Interviewer: The site on this GNAT family acetyltransferase from Mangrovibacterium features a phenylalanine on a strand, flanked by loops and a helix. The binder is a nanobody, and both chains are numbered sequentially.

Target: MMEYHIDGYFFRPLQKETWPAFAQLFAPNGACDGCWCMWWKQNTKEYSEGRGQNNRKAMMQLVLDDTDLGLLAFSPQGEVCGWIAVAPRSNYKRLQNSRTLKPIDEQPVWSITCFFINRNFRGMGLAGKLVKAALSFVKEKGGSIVEAYPTVTEDGRVSSSSIYSGVPQVFERLGFEKVGEGGKRWIMRYYLK

Starting nanobody: QVQLQESGGGLVQAGGSLRLSCAAAGRLDDNFIMGWFRQAPGKEREFVGTMRLGPSSTYYADSVKGRFIISRDNAKNTVYLQMNSLKPEDTAVYYCAAKNPLKSKNNNFDYWGQGTQVTVSS

Predicted structure:
């Protein structure tokens, strides 16, 4: 059983036994208006038609198929408090089809695509802890490169959503390097040794 | 289906030590968090510390950090609270609690013991 520990918090992969915690964290609205973390796994039509219960069911099916999806964070007292989506880039249909976030090179990467942090746990450094745990997870899975796509806002239009894509500073502090950009996002990489 | 029973409380002089035990009946697999809480007369119940059972990880309230140690006996289904350098303000009823964060529908602990009194005299 993979489990990571940072500052009293612990982190577990999203799997069959952790699904109830994921559902609790994302309830009642599936985070951002029924998303259930499906945005990067679907094209726009599939996502829009699936908002709400269909996206929840789709995510649950990925769990039942033992798909690598990401990590849940738990507080020292066992309260589910956060989520980071991380999986091989090839698992994300929207990245595969993106015109702005094209692959930097032909090296296989694992992509961090989103965070969700319970409002009571925001502003406490949990995003950084989630990234650290994701790096350990990817390393244990045999990955070599972790890639992330934080938004760079001049006007603040995207940074306040309940689905948090990350800002460059979180990744820079952890040793990620900017390797490109696309649209309003930087493409940042961490090279695991 | 977990039942918890604390023991080891008593009267101790300031600066002394006590070890509390929390014996569990029922299944405590590696998914559980064990917690210690205390309640002084006229005050709200307060957090003391937790232990994630697998892989083992501990976390302590600032007021007890460095003085209290949570440990587990693998064979006896028992969790301990070693309390060192005790102060009069540590006087309270101490409760053991357990939670499976993967199965709980809320963020409260699901199972509680009856409590054991610790009195620290000056």
């Amino acid at each position: 059983m993979m489990e990571y520990h940072i500052d009293g918090y612990f982190f577990r992969p999203l799997q069959k036994e952790t699904w109830p915690a994921f559902a609790q964290l994302f309830a009642p609205n599936g985070a951002c208006d029924g998303c259930w973390c499906m945005w990067w796994k679907q094209n726009t039509k599939e996502y829009s038609e699936g908002r709400g219960q269909n996206n929840r069911k789709a995510m649950m099916q990925l769990v039942l198929d033992d798909t690598d999806l990401g990590l849940l964070a738990f507080s020292p007292q066992g309260e589910v408090c956060g989520w980071i989506a991380v999986a091989p880039r090839s698992n994300y249909k929207r990245l595969q089809n993106s015109r702005t976030l094209k692959p930097i090179d032909e090296q296989p990467v694992w992509s961090i695509t989103c965070f969700f942090i319970n409002r009571n746990f925001r502003g406490m450094g949990l995003a950084g802890k989630l990234v650290k745990a994701a790096l350990s997870f990817v390393k244990e899975k045999g990955g070599s490169i972790v890639e992330a796509y934080p938004t760079v806002t001049e006007d603040g239009r995207v940074s306040s959503s309940s689905i948090y894509s990350g800002v460059p500073q979180v990744f820079e502090r952890l040793g990620f390097e900017k390797v490109g950009e696309g649209g309003k996002r930087w493409i940042m990489r961490y090279y695991l040794k | 289906q977990v039942q918890l029973q604390e023991s080891g409380g008593g009267l101790v002089q300031a600066g002394g030590s006590l070890r509390l035990s929390c014996a569990a009946a029922g299944r405590l697999d590696d998914n559980f968090i064990m917690g210690w809480f205390r309640q002084a007369p006229g005050k709200e119940r307060e957090f003391v510390g937790t232990m994630r059972l697998g892989p083992s990880s501990t976390y302590y309230a600032d007021s007890v950090k460095g003085r209290f140690i949570i440990s587990r006996d693998n064979a006896k289904n028992t969790v301990y609270l070693q309390m060192n350098s005790l102060k009069p303000e540590d006087t309270a009823v101490y409760y053991c609690a357990a939670k499976n964060p993967l199965k709980s529908k809320n963020n409260n602990f699901d199972y509680w013991g009856q409590g054991t009194q610790v009195t620290v005299s000056s």

What should I know before the mutations?

Designer: Every structure and outcome here comes from a computer model of the complex, and nothing is measured in a lab. That phenylalanine is target F10, initially touched by all three of the nanobody's CDR loops. Mutations always refer to the binder, and each design is compared with the reference, the best so far.

Interviewer: Take I33V+F109L. I33 in CDR1 packs against target F10, and F109 in CDR3 against target Q77. What happens?

Designer: Predicted affinity rises, and this becomes the reference. V33 keeps F10 and adds Q77, while L109 only grazes Q77. Binder T50 also settles against target P76. Smaller side chains may let this region sit closer, though either mutation could be responsible.

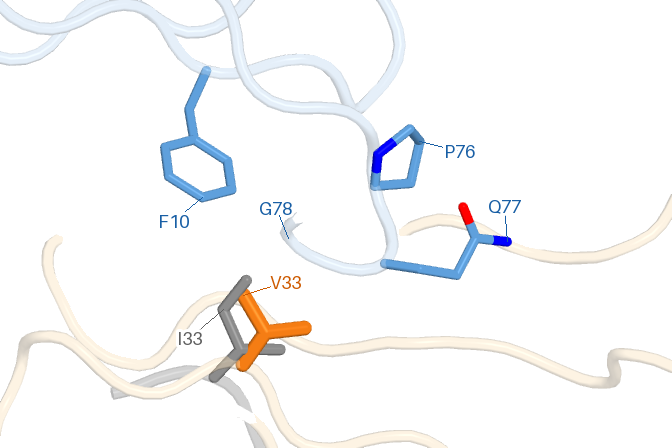
I33V beside target F10, P76, Q77 and G78, with the old side chain gray, the new one orange and target residues blue. These views use one predicted model apiece and draw its polar contacts as dashes; the text follows the consensus of the predictions, so the two can differ.

Interviewer: What about R52L+N107K? R52 in CDR2 forms a salt bridge with target E3 and contacts H5 and F10, near the like-charged R12. N107 in CDR3 touches target E79 and hydrogen-bonds to Q24 and the V80 backbone.

Designer: Predicted affinity falls sharply, with no reliable binding pose. Removing polar anchors from two loops at once may be too much, but their effects can't be separated here.

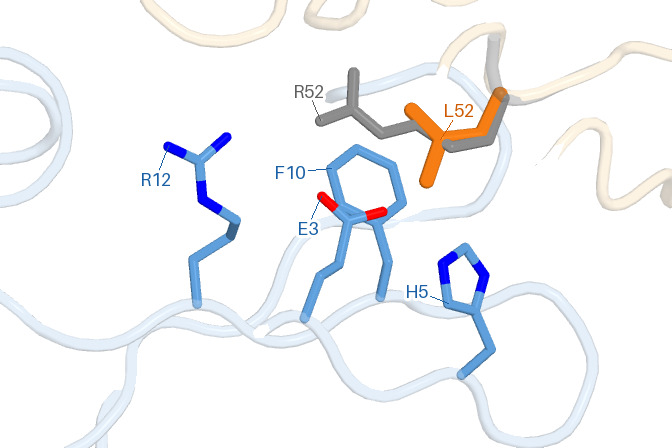
R52L overlaid on the reference pose, near target E3, H5, F10 and R12.

Interviewer: P55S+P101I replaces two prolines. P55 in CDR2 rests on target E3, and P101 in CDR3 on target F74 and G78.

Designer: The pair is predicted to be beneficial and is carried forward. S55 hydrogen-bonds to target H5, and I101 reaches F10 as well as F74 and G78. A branched hydrocarbon plausibly suits those two aromatic rings, while serine offers a hydroxyl to the polar edge.

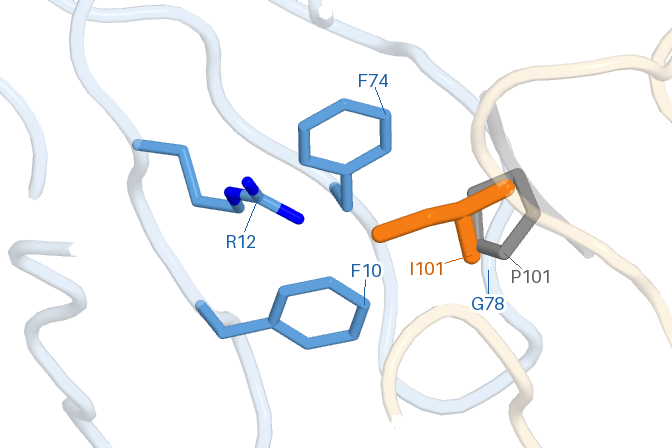
P101I with target F10, R12, F74 and G78.

Interviewer: And T50I+N107K? T50 in CDR2 touches target P76 and Q77 and hydrogen-bonds to the P76 backbone. N107 still engages target Q24, E79 and V80.

Designer: This is predicted to be neutral, so the reference stays. I50 keeps the packing without the hydrogen bond, and K107 hardly reaches E79. Those bonds seem dispensable here, which casts suspicion on R52L in the earlier pairing.

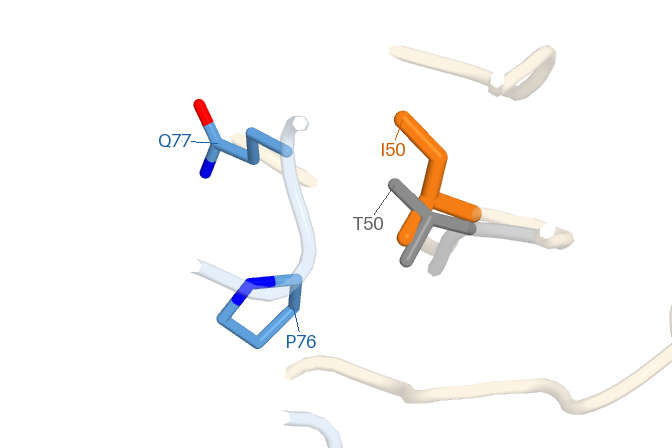
T50I beside target P76 and Q77.

Interviewer: In V33T+S55T, V33 starts against target F10, Q77 and G78, and S55 is hydrogen-bonded to target H5.

Designer: Predicted affinity falls. T33 retains only Q77, and binder N107 loses its contacts, although T55 keeps the H5 bond and adds packing. Threonine has roughly valine's shape, so its polarity may be what fits poorly beside F10.

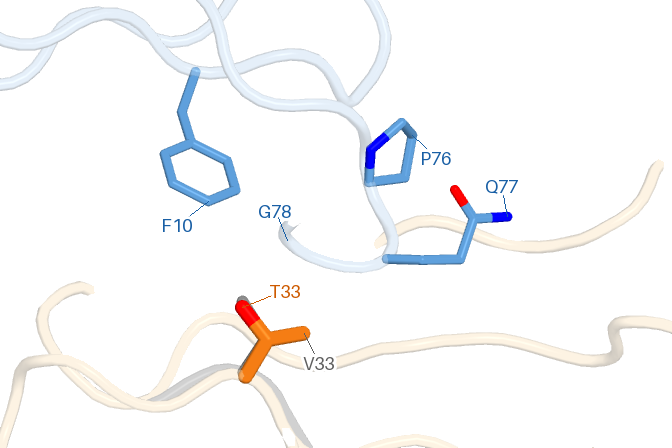
V33T with target F10, P76, Q77 and G78.

Interviewer: How does S55N+L102F fare? S55 has that H5 bond, and L102 in CDR3 lies on the target's helix at E17 and T18.

Designer: It is predicted to be deleterious. N55 still bonds to H5, and F102 adds target R12 and F74. However, binder N31 loses a hydrogen bond to R12 and I101 leaves G78. The added contacts may come at the neighbors' expense, with either mutation a possible cause.

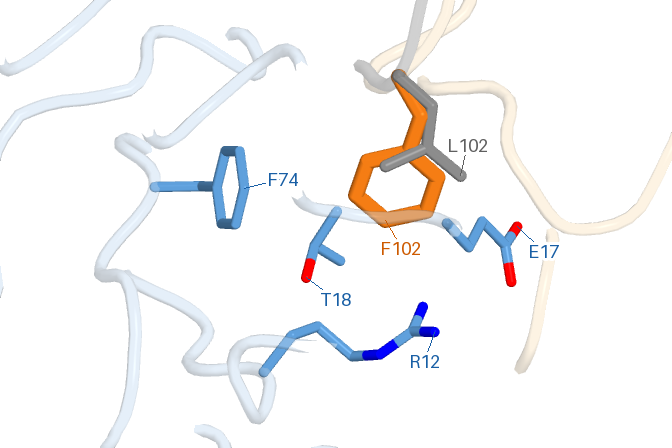
L102F among target R12, E17, T18 and F74.

Interviewer: Consider V33L+K99R+K105I. V33 contacts target F10, Q77 and G78. In CDR3, K99 rests on target G78, and K105 brushes Q24.

Designer: Here predicted affinity falls. R99 gains a hydrogen bond to the Q77 backbone and I105 remains peripheral, but L33 loses G78. Framework residue F37 and binder T50 lose their packing on that same target loop, suggesting that the larger side chains crowd it.

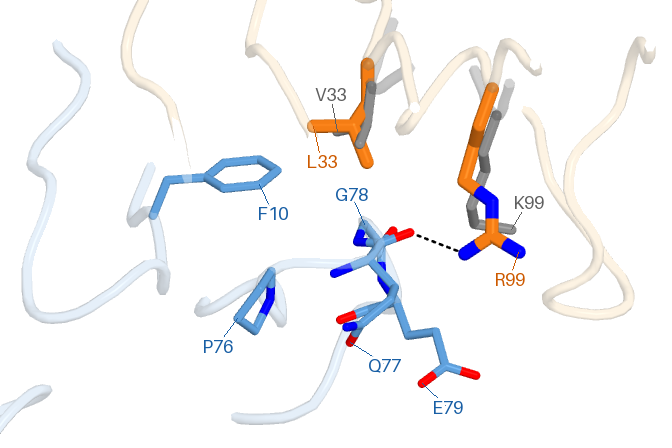
V33L and K99R near target F10, P76, Q77, G78 and E79.

Interviewer: What of L102V+N106D? L102 sits on target E17 and T18, while N106 in CDR3 scarcely meets target Q24.

Designer: Predicted affinity holds steady, and the reference is unchanged. V102 keeps both contacts and D106 stays at the margin. A shorter hydrocarbon apparently suffices on this helix.

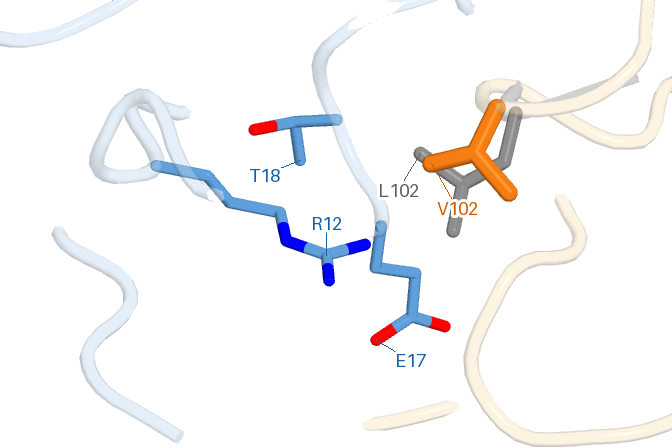
L102V beside target R12, E17 and T18.

Interviewer: G54P+L102I changes that same leucine, along with G54 in CDR2, which has no consistent target contact.

Designer: Predicted affinity rises, giving a new reference. P54 touches target M1, and I102 adds target P20 to E17 and T18. Proline may stiffen CDR2 in a useful shape, and isoleucine may fit the helix better. Neither is tested alone.

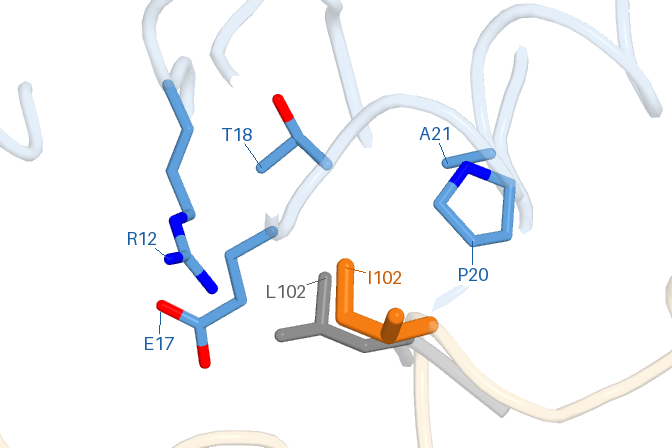
L102I with target R12, E17, T18, P20 and A21.

Interviewer: Then R52V+S57Y+S104L. R52 has its salt bridge to target E3 and touches H5 and F10, close to R12. S57 in CDR2 hydrogen-bonds to target H5, and S104 in CDR3 grazes target Q24.

Designer: The trio is predicted to be beneficial and becomes the reference. V52 keeps only F10. Y57 packs against H5 and G8 and hydrogen-bonds to the G8 backbone, while L104 packs against Q24. The backbones of binder D30 and L53 now bond to target R12, perhaps because the competing positive charge is gone. In this combination, the salt bridge is expendable.

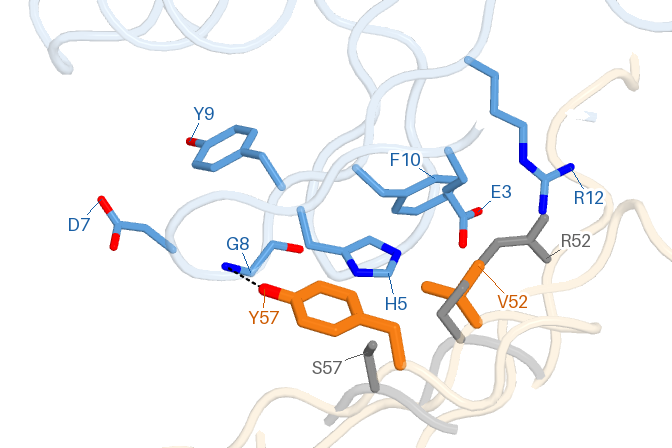
R52V and S57Y with target E3, H5, D7, G8, Y9, F10 and R12.

Interviewer: What does Y57N+L104I do to those new contacts, Y57 on target H5 and G8 and L104 on target Q24?

Designer: It lowers predicted affinity. N57 bonds to H5 but no longer reaches G8, and I104 barely meets Q24. Both replacements seem to lack the necessary reach.

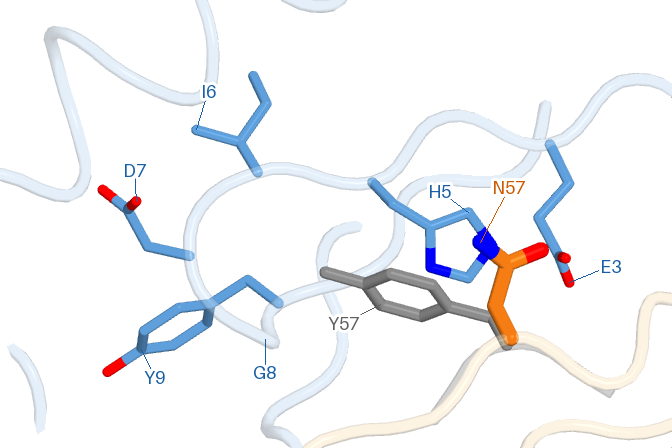
Y57N near target E3, H5, I6, D7, G8 and Y9.

Interviewer: In Y59N+K105S, Y59 in CDR2 covers target D7, G8 and P76, whereas K105 has no stable contact.

Designer: That is predicted to be deleterious. N59 keeps G8 and P76 but loses D7, while the S105 backbone gains a hydrogen bond to target Q24. The broad tyrosine ring probably spans the two target loops better than a small amide.

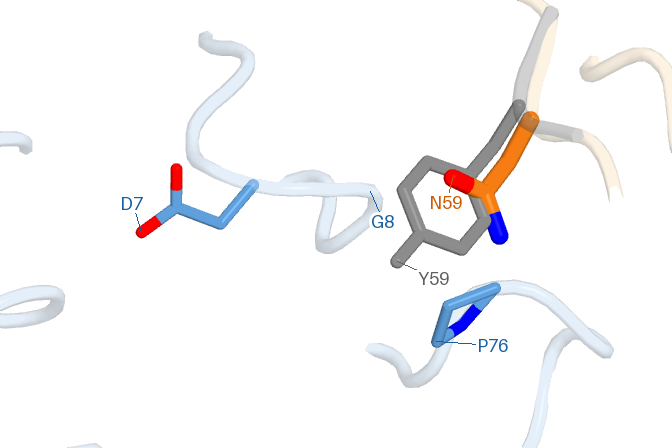
Y59N with target D7, G8 and P76.

Interviewer: And S55T+Y57R? S55 now hydrogen-bonds to target E3, and Y57 holds H5 and G8.

Designer: Predicted affinity falls steeply, and the model finds no convincing pose. A flexible, charged arginine may be a poor substitute for the ring, though S55T also appeared in an earlier unfavorable pair.

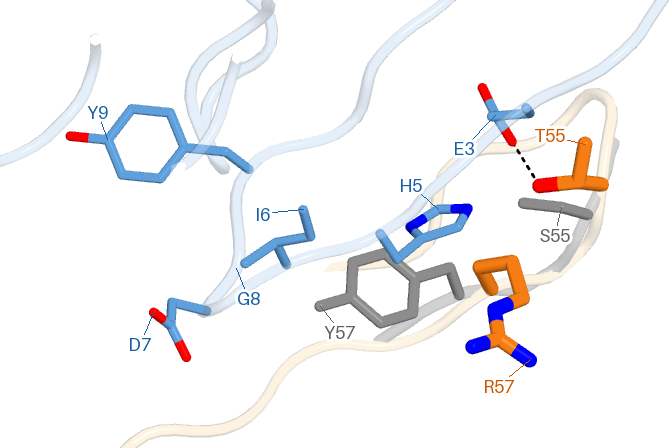
Y57R and S55T near target E3, H5, I6, D7, G8 and Y9.

Interviewer: V52A+L53I+Y57L stays within CDR2. V52 touches target F10, the L53 backbone bonds to target R12, and Y57 lies on H5 and G8.

Designer: The combination is predicted to be strongly deleterious, and the nanobody docks differently. A52 moves to target P20, I53 has no lasting contact, and L57 lands on target K16, W19, P20 and M60. Hydrophobicity alone seems insufficient to hold CDR2 in place.

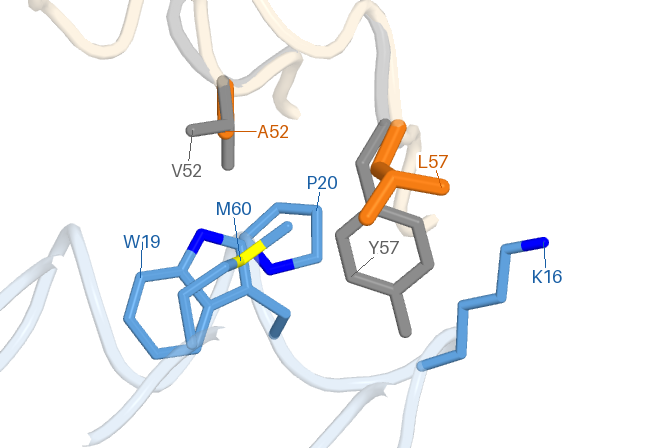
Y57L and V52A near target K16, W19, P20 and M60, with the old binder overlaid on the new pose.

Interviewer: I102Y+L104F puts rings in CDR3. I102 now only skims target E17, T18, P20 and A21, and L104 rests on Q24.

Designer: The effect is predicted to be neutral, so neither is kept. Y102 hydrogen-bonds to target R12 and packs against E17, T18, A21 and F74, while F104 keeps Q24. There is apparently room for rings, but the contacts don't explain why they bring no gain.

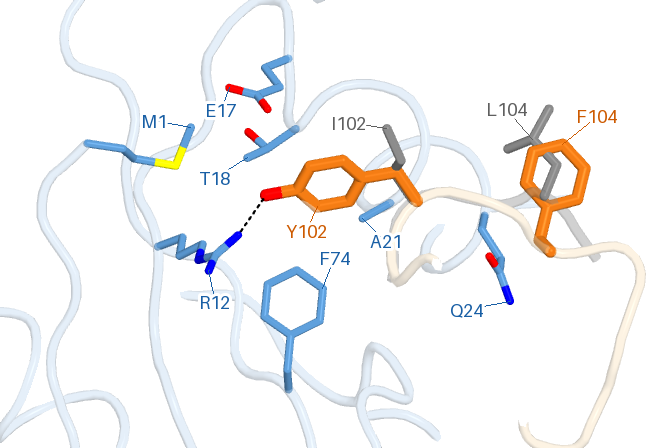
I102Y and L104F with target M1, R12, E17, T18, A21, Q24 and F74.

Interviewer: What about Y57Q+Y59D, where the two tyrosines together cover target H5, D7, G8 and P76?

Designer: There is a large fall in predicted affinity, with no dependable pose. Both rings are gone, and the aspartate could also repel target D7.

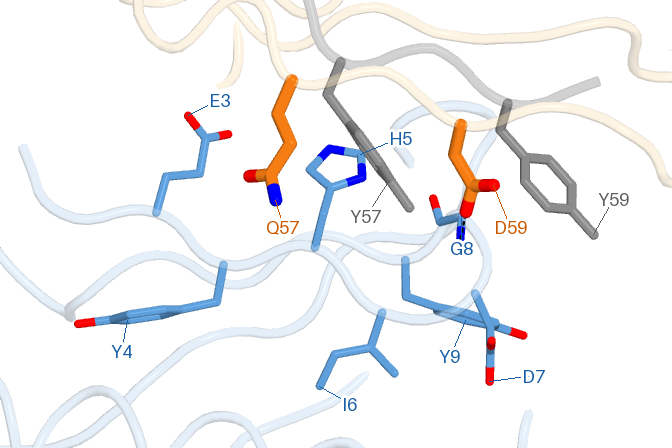
Y57Q and Y59D near target E3, Y4, H5, I6, D7, G8 and Y9.

Interviewer: In I102P+N106P, I102 lightly touches the target's helix, and N106 has no regular contact.

Designer: Predicted affinity falls heavily, and no pose is trustworthy. With so little direct contact to lose, the likelier cause is the backbone: prolines restrict its angles and may distort CDR3.

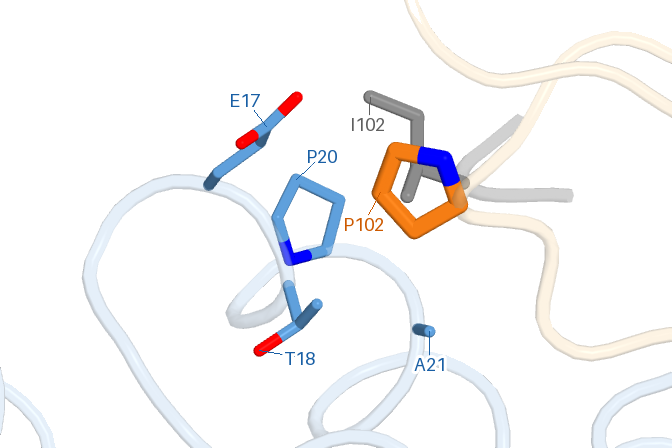
I102P overlaid on the reference pose, beside target E17, T18, P20 and A21.

Interviewer: And L53W+S55N? The L53 backbone hydrogen-bonds to target R12, and S55 to target E3.

Designer: This is predicted to be severely deleterious, leaving the pose uncertain. Bulky tryptophan may displace the loop from R12, but asparagine at 55 has accompanied a loss before and could contribute.

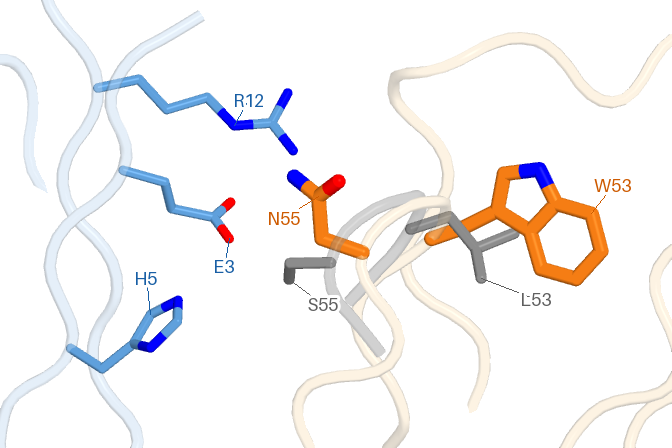
S55N and L53W overlaid on the reference pose, near target E3, H5 and R12.

Interviewer: Which design comes out best overall?

Designer: The one carrying I33V+R52V+G54P+P55S+S57Y+P101I+L102I+S104L+F109L. Its predicted affinity is far above the starting design's, and its interface is modelled with confidence.

Final nanobody: QVQLQESGGGLVQAGGSLRLSCAAAGRLDDNFVMGWFRQAPGKEREFVGTMVLPSSYTYYADSVKGRFIISRDNAKNTVYLQMNSLKPEDTAVYYCAAKNIIKLKNNNLDYWGQGTQVTVSS

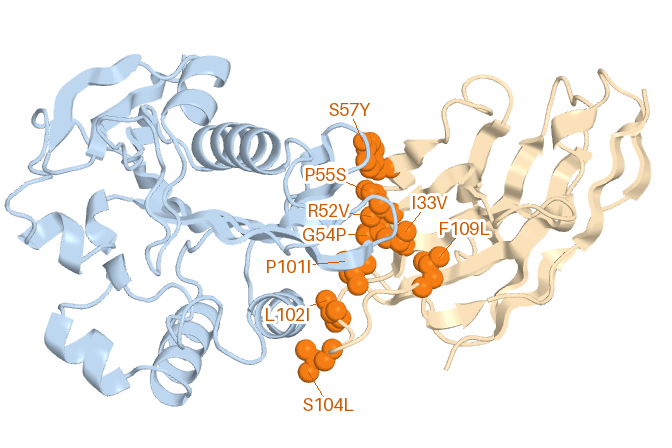
The final complex, with the target pale blue, the binder pale orange and side chains that differ from the start as orange spheres.

Interviewer: So what does this target want from a binder?

Designer: The predictions favor compact hydrophobic side chains around target F10: binder V33, V52 and I101, the last also reaching F74. They favor tyrosines at 57 and 59 across target H5, D7, G8 and P76, a small serine at 55, and leucine or phenylalanine at 104 against Q24. Binder backbone bonds hold target R12, while framework F37 and F47 support Q77. Position 102 accepts several sizes.

They disfavor designs that replace either tyrosine, add polarity at 33, crowd the Q77 loop, enlarge 53 or 55, or put prolines at 102 and 106. Since the mutations come in groups, these preferences are inferences, and additional contacts alone don't guarantee higher predicted affinity.